The target is a sigma-70 family RNA polymerase sigma factor from a Candidatus Acetothermia bacterium: MYIHTEGGSVETGELELLQRSLNGDLEAWGEIVSRYKEAAFGIAVAILRNRADAEDAVQDAFVRAYQRLNRYDLSRKFSTWFFTVTANVAKNALRKRHREPKLKEVWAEDPAQTVWQEDMEQNVREAVWGLPEAYRLPVVLRYWHDLPLEEIGGVLGLRLGTVKTRLHRARALVRTELAARGVIRDAVG

The starting design is a 65-residue minibinder: MSKETIKIRSEHLIRKLKGGKPSDELKKTIKEFKDLMKDPNYSEKELSKIFAKLLMYALMYDEEQ

Predicted starting complex, target first:
């Protein structure tokens, strides 16, 4: 199994690293940062849809998490707690941005990585990133970060039934978009 | 995502999708993944293309039941 979204179940030593971090060991915290930065960026960019803003939010999330580490409840998964911190930082950054057009920030992704072709990779990414936030976040957490549905609920502040409903509707929206792009047939059965 | 992360995510998606009745197209994609992994210096670009196909299949088929 993977290491990014499966917090305390992933590596021997995560609890040790967290305890050392609580005691001021910055090398231990650096290892936590190394283990979580890719997943944190994925969550932040799903909210902000802007690479530079997401990088800033991730840095802020790690700073805030370190400053508040003594308030982290050790009975909870660290990943759930930290991803909640990350999502909140990103949502606050998005709120600050609301006075500006959303289109202005889309170009922060690397356009040189975008191929002007109708390939599967580009179409899937665009279909998911084009979802309204309420549907995009559960999809990203579920399929990119492999979070269990209950953990997605914890991160997003949603009941399990709402997570399930949103994932169901998100898949329907993606299917419609991919069909409109000619990537799949409507009658997938 | 790093190359290693994409590999791990791909393996997870394959396990989820094998829980259903994989289509011929999905079986072909899984074989592409296995063939690519035989090369110890596998291309990240090729892996990313396979991952996107696996994501598409996962999004199309609800594995939450």
């Amino acid at each position: 199994m993977y290491i990014h979204t499966e917090g305390g179940s992933v590596e021997t030593g995560e609890l040790e690293l967290l305890q050392r971090s609580l005691n001021g060991d910055l090398e231990a915290w650096g290892e936590i940062v190394s283990r979580y930065k890719e997943a944190a960026f994925g969550i932040a960019v799903a909210i902000l849809r802007n690479r530079a803003d997401a990088e800033d939010a991730v840095q802020d999330a790690f700073v805030r998490a370190y400053q508040r580490l003594n308030r982290y409840d050790l009975s909870r998964k660290f990943s759930t707690w930290f991803f909640t911190v990350t999502a909140n930082v990103a949502k606050n950054a998005l709120r600050k941005r609301h006075r500006e057009p959303k289109l202005k920030e889309v170009w922060a992704e690397d356009p040189a990585q975008t191929v002007w072709q109708e390939d599967m990779e580009q179409n899937v990414r665009e279909a998911v990133w084009g979802l309204p936030e309420a549907y995009r976040l559960p999809v990203v957490l579920r399929y990119w970060h492999d979070l269990p549905l209950e953990e997605i609920g914890g991160v997003l502040g949603l009941r399990l039934g709402t997570v399930k409903t949103r994932l169901h509707r998100a898949r329907a929206l993606v299917r419609t978009e991919l069909a409109a792009r000619g990537v799949i047939r409507d009658a997938v059965g | 995502m790093s190359k290693e992360t994409i590999k791990i995510r791909s393996e997870h998606l394959i396990r989820k999708l094998k829980g259903g009745k994989p289509s011929d197209e999905l079986k072909k994609t899984i074989k592409e993944f296995k063939d690519l992994m035989k090369d110890p210096n596998y291309s990240e670009k090729e892996l990313s293309k396979i991952f996107a196909k696996l994501l598409m299949y996962a999004l199309m088929y609800d594995e939450e039941q």

The site combines exposed aromatic side chains, the target's Y143 and W144, with charged neighbors such as E121, R142 and R171. The binder's third helix lies across the aromatic pair, its first helix reaches Y2, E38, W144 and D146, and its acidic tail meets the two arginines. All structures and outcomes here are computed, with no binding measurement behind them. Every edit is made in the binder, and the residues it touches are the target's unless stated otherwise.

Round 1 makes the edit R9→Q in the first helix, where the arginine rests on W144 and hydrogen-bonds to its backbone. Predicted affinity rises, and this design becomes the running best. The glutamine only grazes W144, while the binder's E64 gains a salt bridge to R171. The local contacts do not explain the gain, though shedding a positive charge may suit an arginine-rich site.

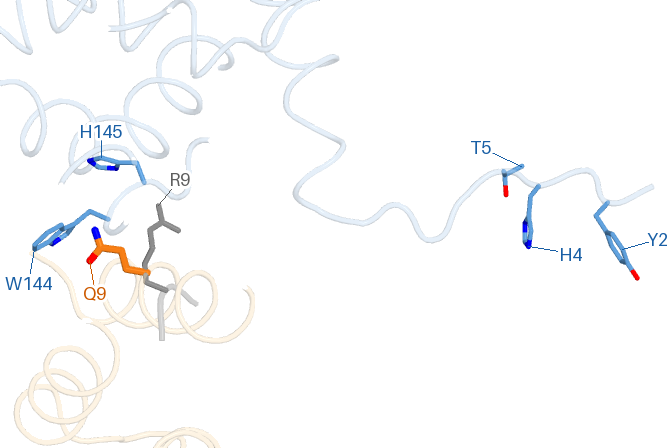
R9→Q is shown near Y2, W144 and H145, with the old side chain gray, the new one orange and target residues blue. Throughout, dashed lines are the polar contacts of just the one model drawn; the description keeps to bonds found in a majority of the models.

Round 2 combines M1→I and F51→W. The binder's terminal methionine brushes E38 and R125, and F51, in the third helix, packs against W144. The design ranks about the same, so neither edit is kept. I1 still brushes E38, and the tryptophan reaches E121 and R125 as well as W144. There seems to be room for a larger ring, but no evident reward.

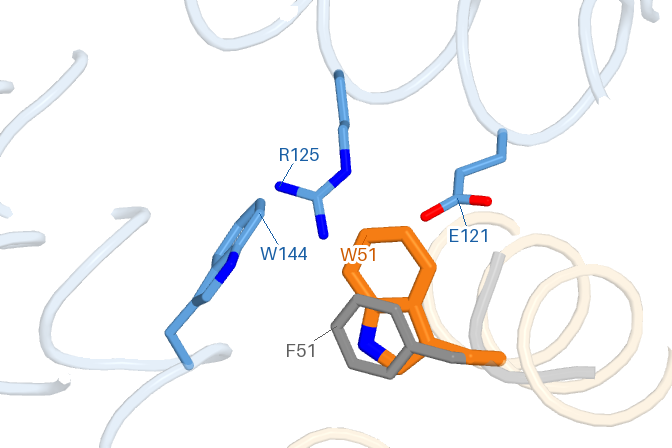
F51→W is shown with the target's E121, R125 and W144.

Round 3 tries L59→V late in the third helix, where leucine packs against Y143 and V174. The variant underperforms badly in silico and is dropped. It has no reliable modelled placement on the target. Valine is shorter and branches next to the backbone, so it may both fill the space less well and destabilize the helix.

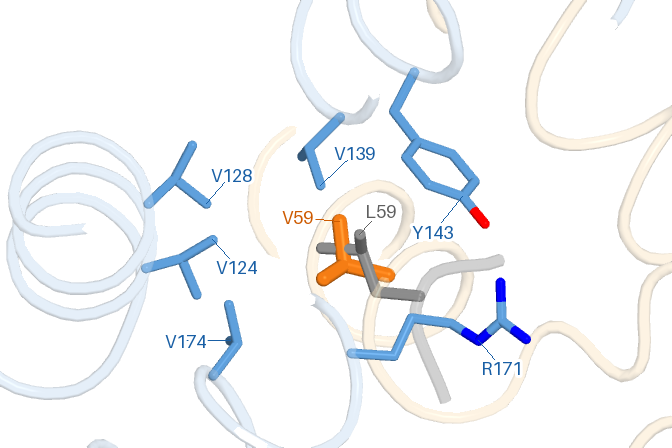
L59→V is shown among the target's V139, Y143, R171 and V174.

Round 4 shortens a tail residue with E64→D. The glutamate lies against L149 and K164 and pairs with R171. Predicted affinity is essentially unchanged, and E64 stays. The aspartate still touches L149 and forms salt bridges with R142 and R171, which suggests that a flexible tail can deliver the charge with either side-chain length.

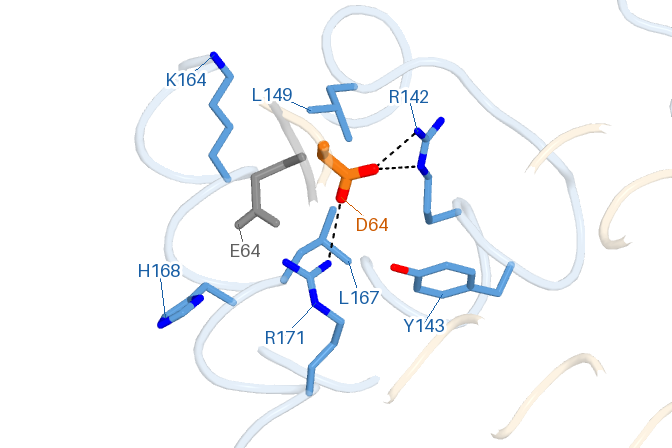
E64→D is shown near the target's R142, L149, K164 and R171.

Round 5 changes two third-helix alanines, with A52→S and A58→Q. A52 sits against E121 and A58 against Y143. The result is a far poorer predicted binder and is discarded. No dependable pose emerges. Serine favors a helix less than alanine does, and glutamine may crowd Y143, but either edit could be responsible.

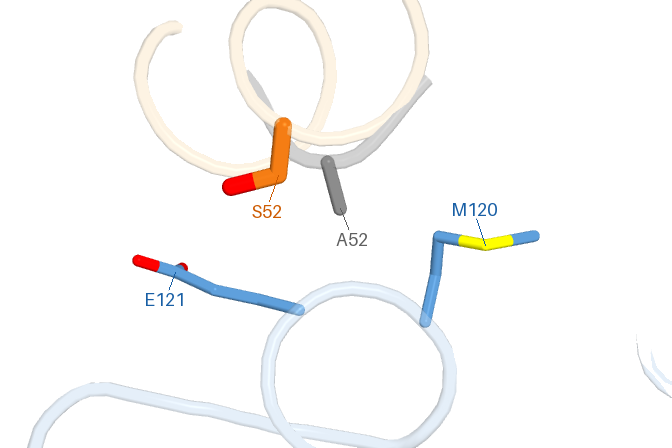
A52→S is shown beside the target's M120 and E121.

Round 6 pairs E32→A in the second helix with Q65→I at the C-terminus. Neither original residue makes lasting contact with the target. The design outperforms the running best in silico and replaces it. A32 remains off the interface, whereas I65 settles against L149, L167, H168 and R171. The backbones of the binder's L59 and M60 now hydrogen-bond to R171, which loses its salt bridge to E64. A hydrophobic anchor for the tail is a plausible explanation, although a contribution from A32 cannot be excluded.

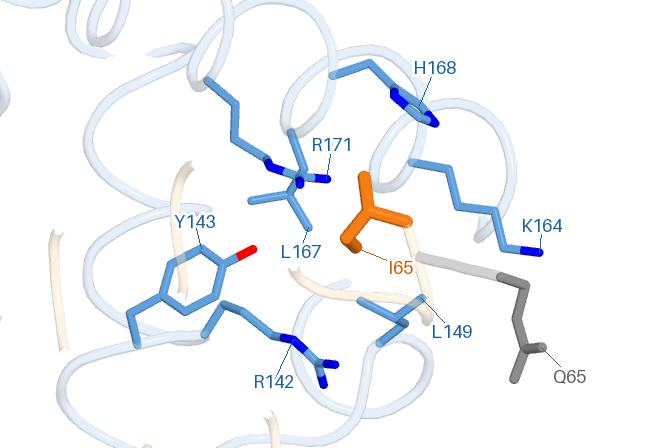
Q65→I is shown with L149, L167, H168 and R171, with the old binder laid onto the new pose.

Round 7 brings S48→D and A52→L to the third helix. The serine skims E121, and the alanine touches M120 and E121. Predicted affinity is higher, and both edits join the running best. D48 hydrogen-bonds to Q122 and forms a salt bridge with R125, while L52 lies across E121, Q122 and R125. The binder's K53 also gains a salt bridge to E121, and its M56 shifts from M120 to V124. The pair probably suits this polar helix by matching a charge and covering the hydrocarbon stems of its long side chains, though their separate shares are unknown.

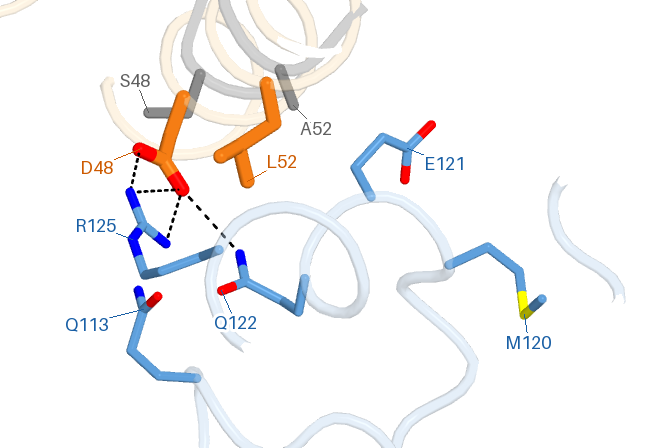
A52→L and S48→D are shown facing the target's E121, Q122 and R125.

Round 8 applies K45→Y together with L59→V. K45, early in the third helix, has only glancing contact with D119, while L59 packs on Y143 and accepts a backbone hydrogen bond from R171. The design ranks much worse and is set aside. Y45 likewise just reaches D119, and V59 keeps the hydrogen bond while touching Y143, R171 and V174. These contacts show no obvious defect, but round 3 makes valine the likelier cause.

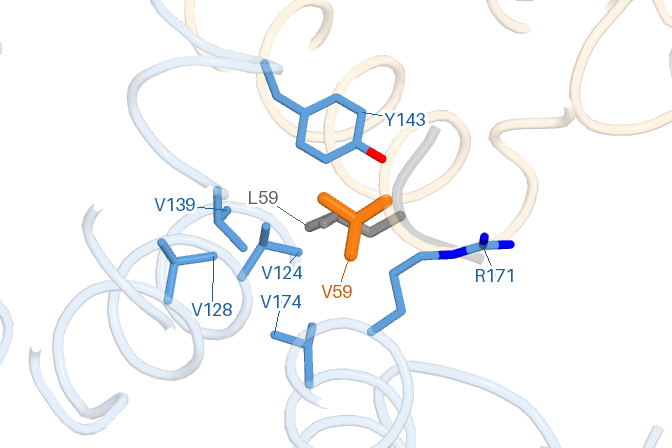
L59→V is shown with the target's Y143, R171 and V174.

Round 9 introduces K49→Y and E64→Y. The third-helix lysine lies against E121, and the tail glutamate now pairs with R142. Predicted affinity falls sharply, so both are rejected. The model cannot place this binder with confidence. Each edit swaps a charge that complements its neighbor for a bulky neutral ring, so either or both may account for the loss.

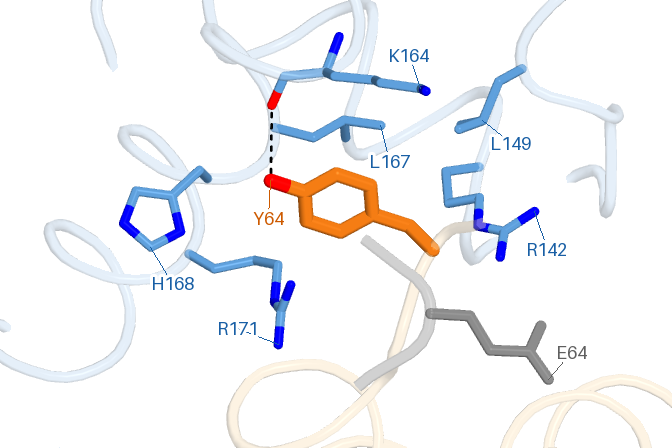
E64→Y is shown near the target's R142, L149 and R171.

Round 10 tests K16→R with K45→Y. K16, in the first helix, packs against Y143 and the like-charged R142 and forms a salt bridge with D146; K45 skims D119. The design performs on a par with the running best in silico and is not adopted. R16 reproduces the lysine's contacts, including the unfavorable closeness to R142. Y45 packs against W116 and D119 and hydrogen-bonds to the latter, without net benefit. Its apparent tolerance here points further toward valine as the problem in round 8.

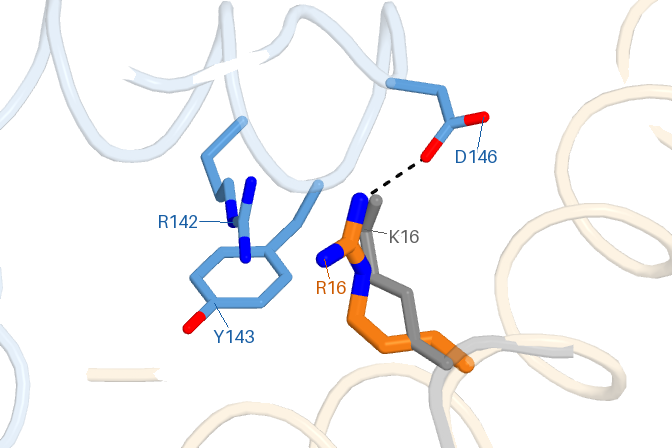
K16→R is shown with the target's R142, Y143 and D146.

Round 11 makes the edit I8→T in the first helix, where isoleucine has only a light contact with Y2. Predicted affinity holds level, and I8 is retained. Threonine makes no persistent contact with the target, so the touch on Y2 probably contributes little.

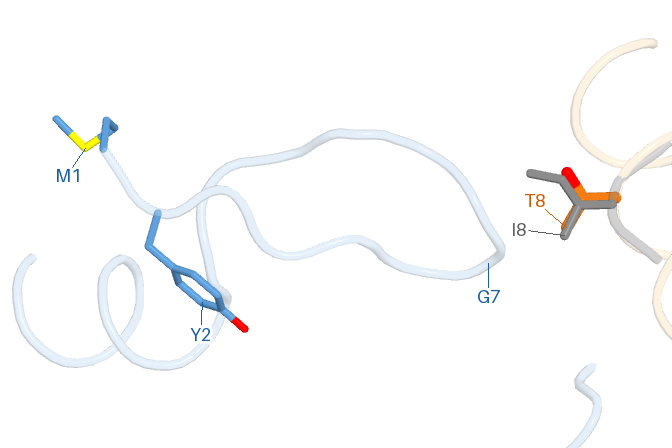
I8→T is shown near the target's M1, Y2 and G7.

Round 12 combines H12→G and E64→D. The first-helix histidine rests on Y2 and D146, and the glutamate pairs with R142. The design is neither a better nor a poorer predicted binder, and the running best stands. Glycine keeps only a trace of contact with D146, D64 preserves the salt bridge, and the binder's K16 gains a hydrogen bond to the backbone of R142. The histidine appears dispensable, although that new bond could be masking a cost.

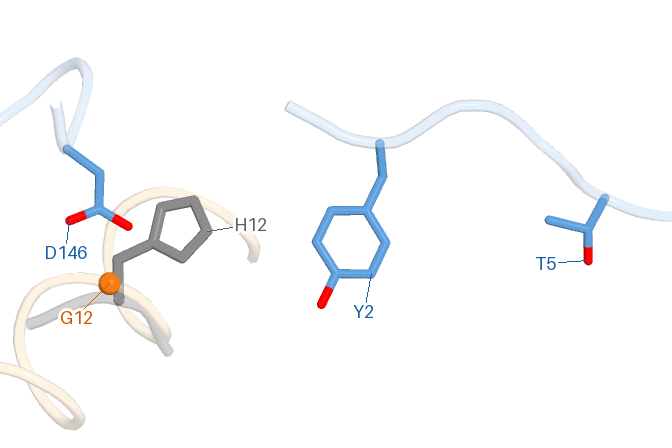
H12→G is shown with the target's Y2, T5 and D146.

Round 13 tries M60→N at the end of the third helix, where methionine lies along R175. Predicted affinity is far lower, and the edit is abandoned. With no trustworthy pose, the reason must be inferred. Methionine can cover the hydrocarbon part of an arginine, whereas asparagine is short, polar and less suited to a helix.

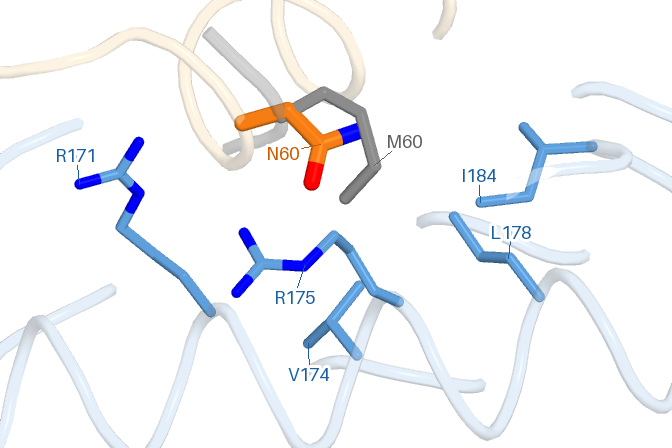
M60→N is shown near R171, R175, L178 and I184, with the variant laid onto the earlier design's pose.

Round 14 applies L59→V alone to the current running best, in which leucine touches Y143 and its backbone bonds to R171. The variant ranks far worse and is not kept. Valine touches Y143, R171 and V174 and preserves the backbone bond, while the binder's D48 loses its hydrogen bond to Q122. The valine edit is therefore enough to cause a large predicted loss. Touching the same neighbors need not mean fitting them well, and β-branching may subtly disturb the helix.

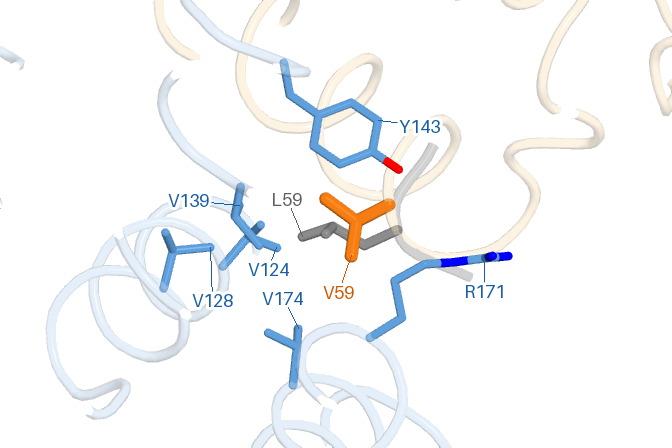
L59→V is shown amid the target's V124, V139, Y143, R171 and V174.

Round 15 pairs T5→H with L52→Q. The first-helix threonine touches the target's M1 and hydrogen-bonds to E38, and the leucine covers E121, Q122 and R125. This design underperforms by a wide margin in silico and is discarded. H5 touches E38 without the hydrogen bond. Q52 keeps the leucine's neighbors and adds hydrogen bonds to Q122 and the backbone of R125, but the binder's K53 loses its salt bridge to E121. The new bonds may not repay the cost of burying a polar amide, though the change at position 5 could matter as much.

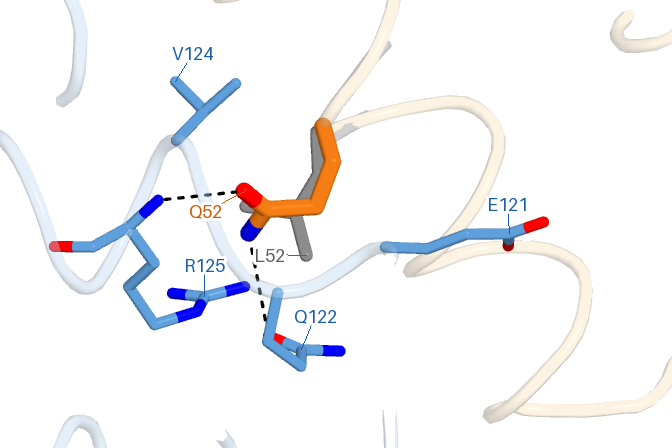
L52→Q is shown with the target's E121, Q122, V124 and R125.

Round 16 makes the edits S2→N and F51→A. The serine, near the N-terminus, hydrogen-bonds to E38 through both backbone and side chain, and the phenylalanine packs against W144. Predicted affinity falls steeply, and neither edit is carried forward. N2 scarcely reaches E38, and A51 loses steady contact with the target. The binder's T5 and D48 also lose their hydrogen bonds to E38 and Q122, and its L52 leaves Q122, while K53 picks up M120 and L59 picks up V139. Losing either the aromatic packing or the hold on E38 could explain this shift.

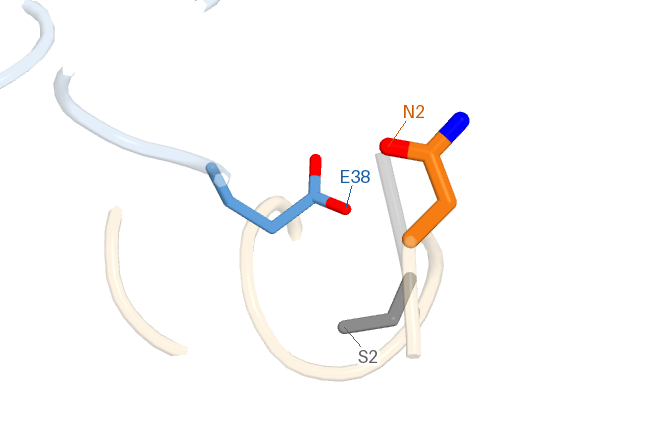
S2→N is shown beside the target's E38.

The best design overall is the one from round 7, carrying R9→Q, E32→A, S48→D, A52→L and Q65→I. It is a far better predicted binder than the start, and its interface is modelled with confidence. In that model, Q9 packs on W144 and hydrogen-bonds to its backbone, and the target contact of I65 narrows to L167.

Its sequence is: MSKETIKIQSEHLIRKLKGGKPSDELKKTIKAFKDLMKDPNYSEKELDKIFLKLLMYALMYDEEI

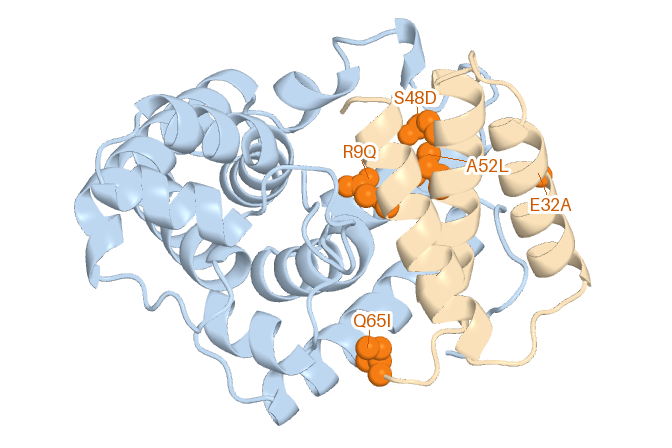
The final complex is shown with the target pale blue, the binder pale orange and the side chains that differ from the start as orange spheres.

For this target, the predictions favor a third helix that presents a hydrophobic face to V124, Y143, W144 and the stems of nearby polar side chains. The clearest preferences are for leucine over valine at binder position 59 and methionine over asparagine at 60. Paired edits suggest an aromatic ring at 51 and leucine at 52, while L55, M56 and A58 complete the face in the model.

Around that face, the favored design places an acid at 48 for R125, lysines at 49 and 53 beside E121, and acids at 62 and 64 for R142, with either glutamate or aspartate serving at 64. It ends in a hydrophobic residue at 65. At the other end, it has small hydroxyl side chains at 2 and 5 for E38, and glutamine rather than arginine at 9. Positions 1, 8, 12, 16 and 45 appear more forgiving of the changes tried. The predictions argue against shortening the central hydrophobic side chains or making them polar and, less certainly, against trading complementary charges for bulky rings.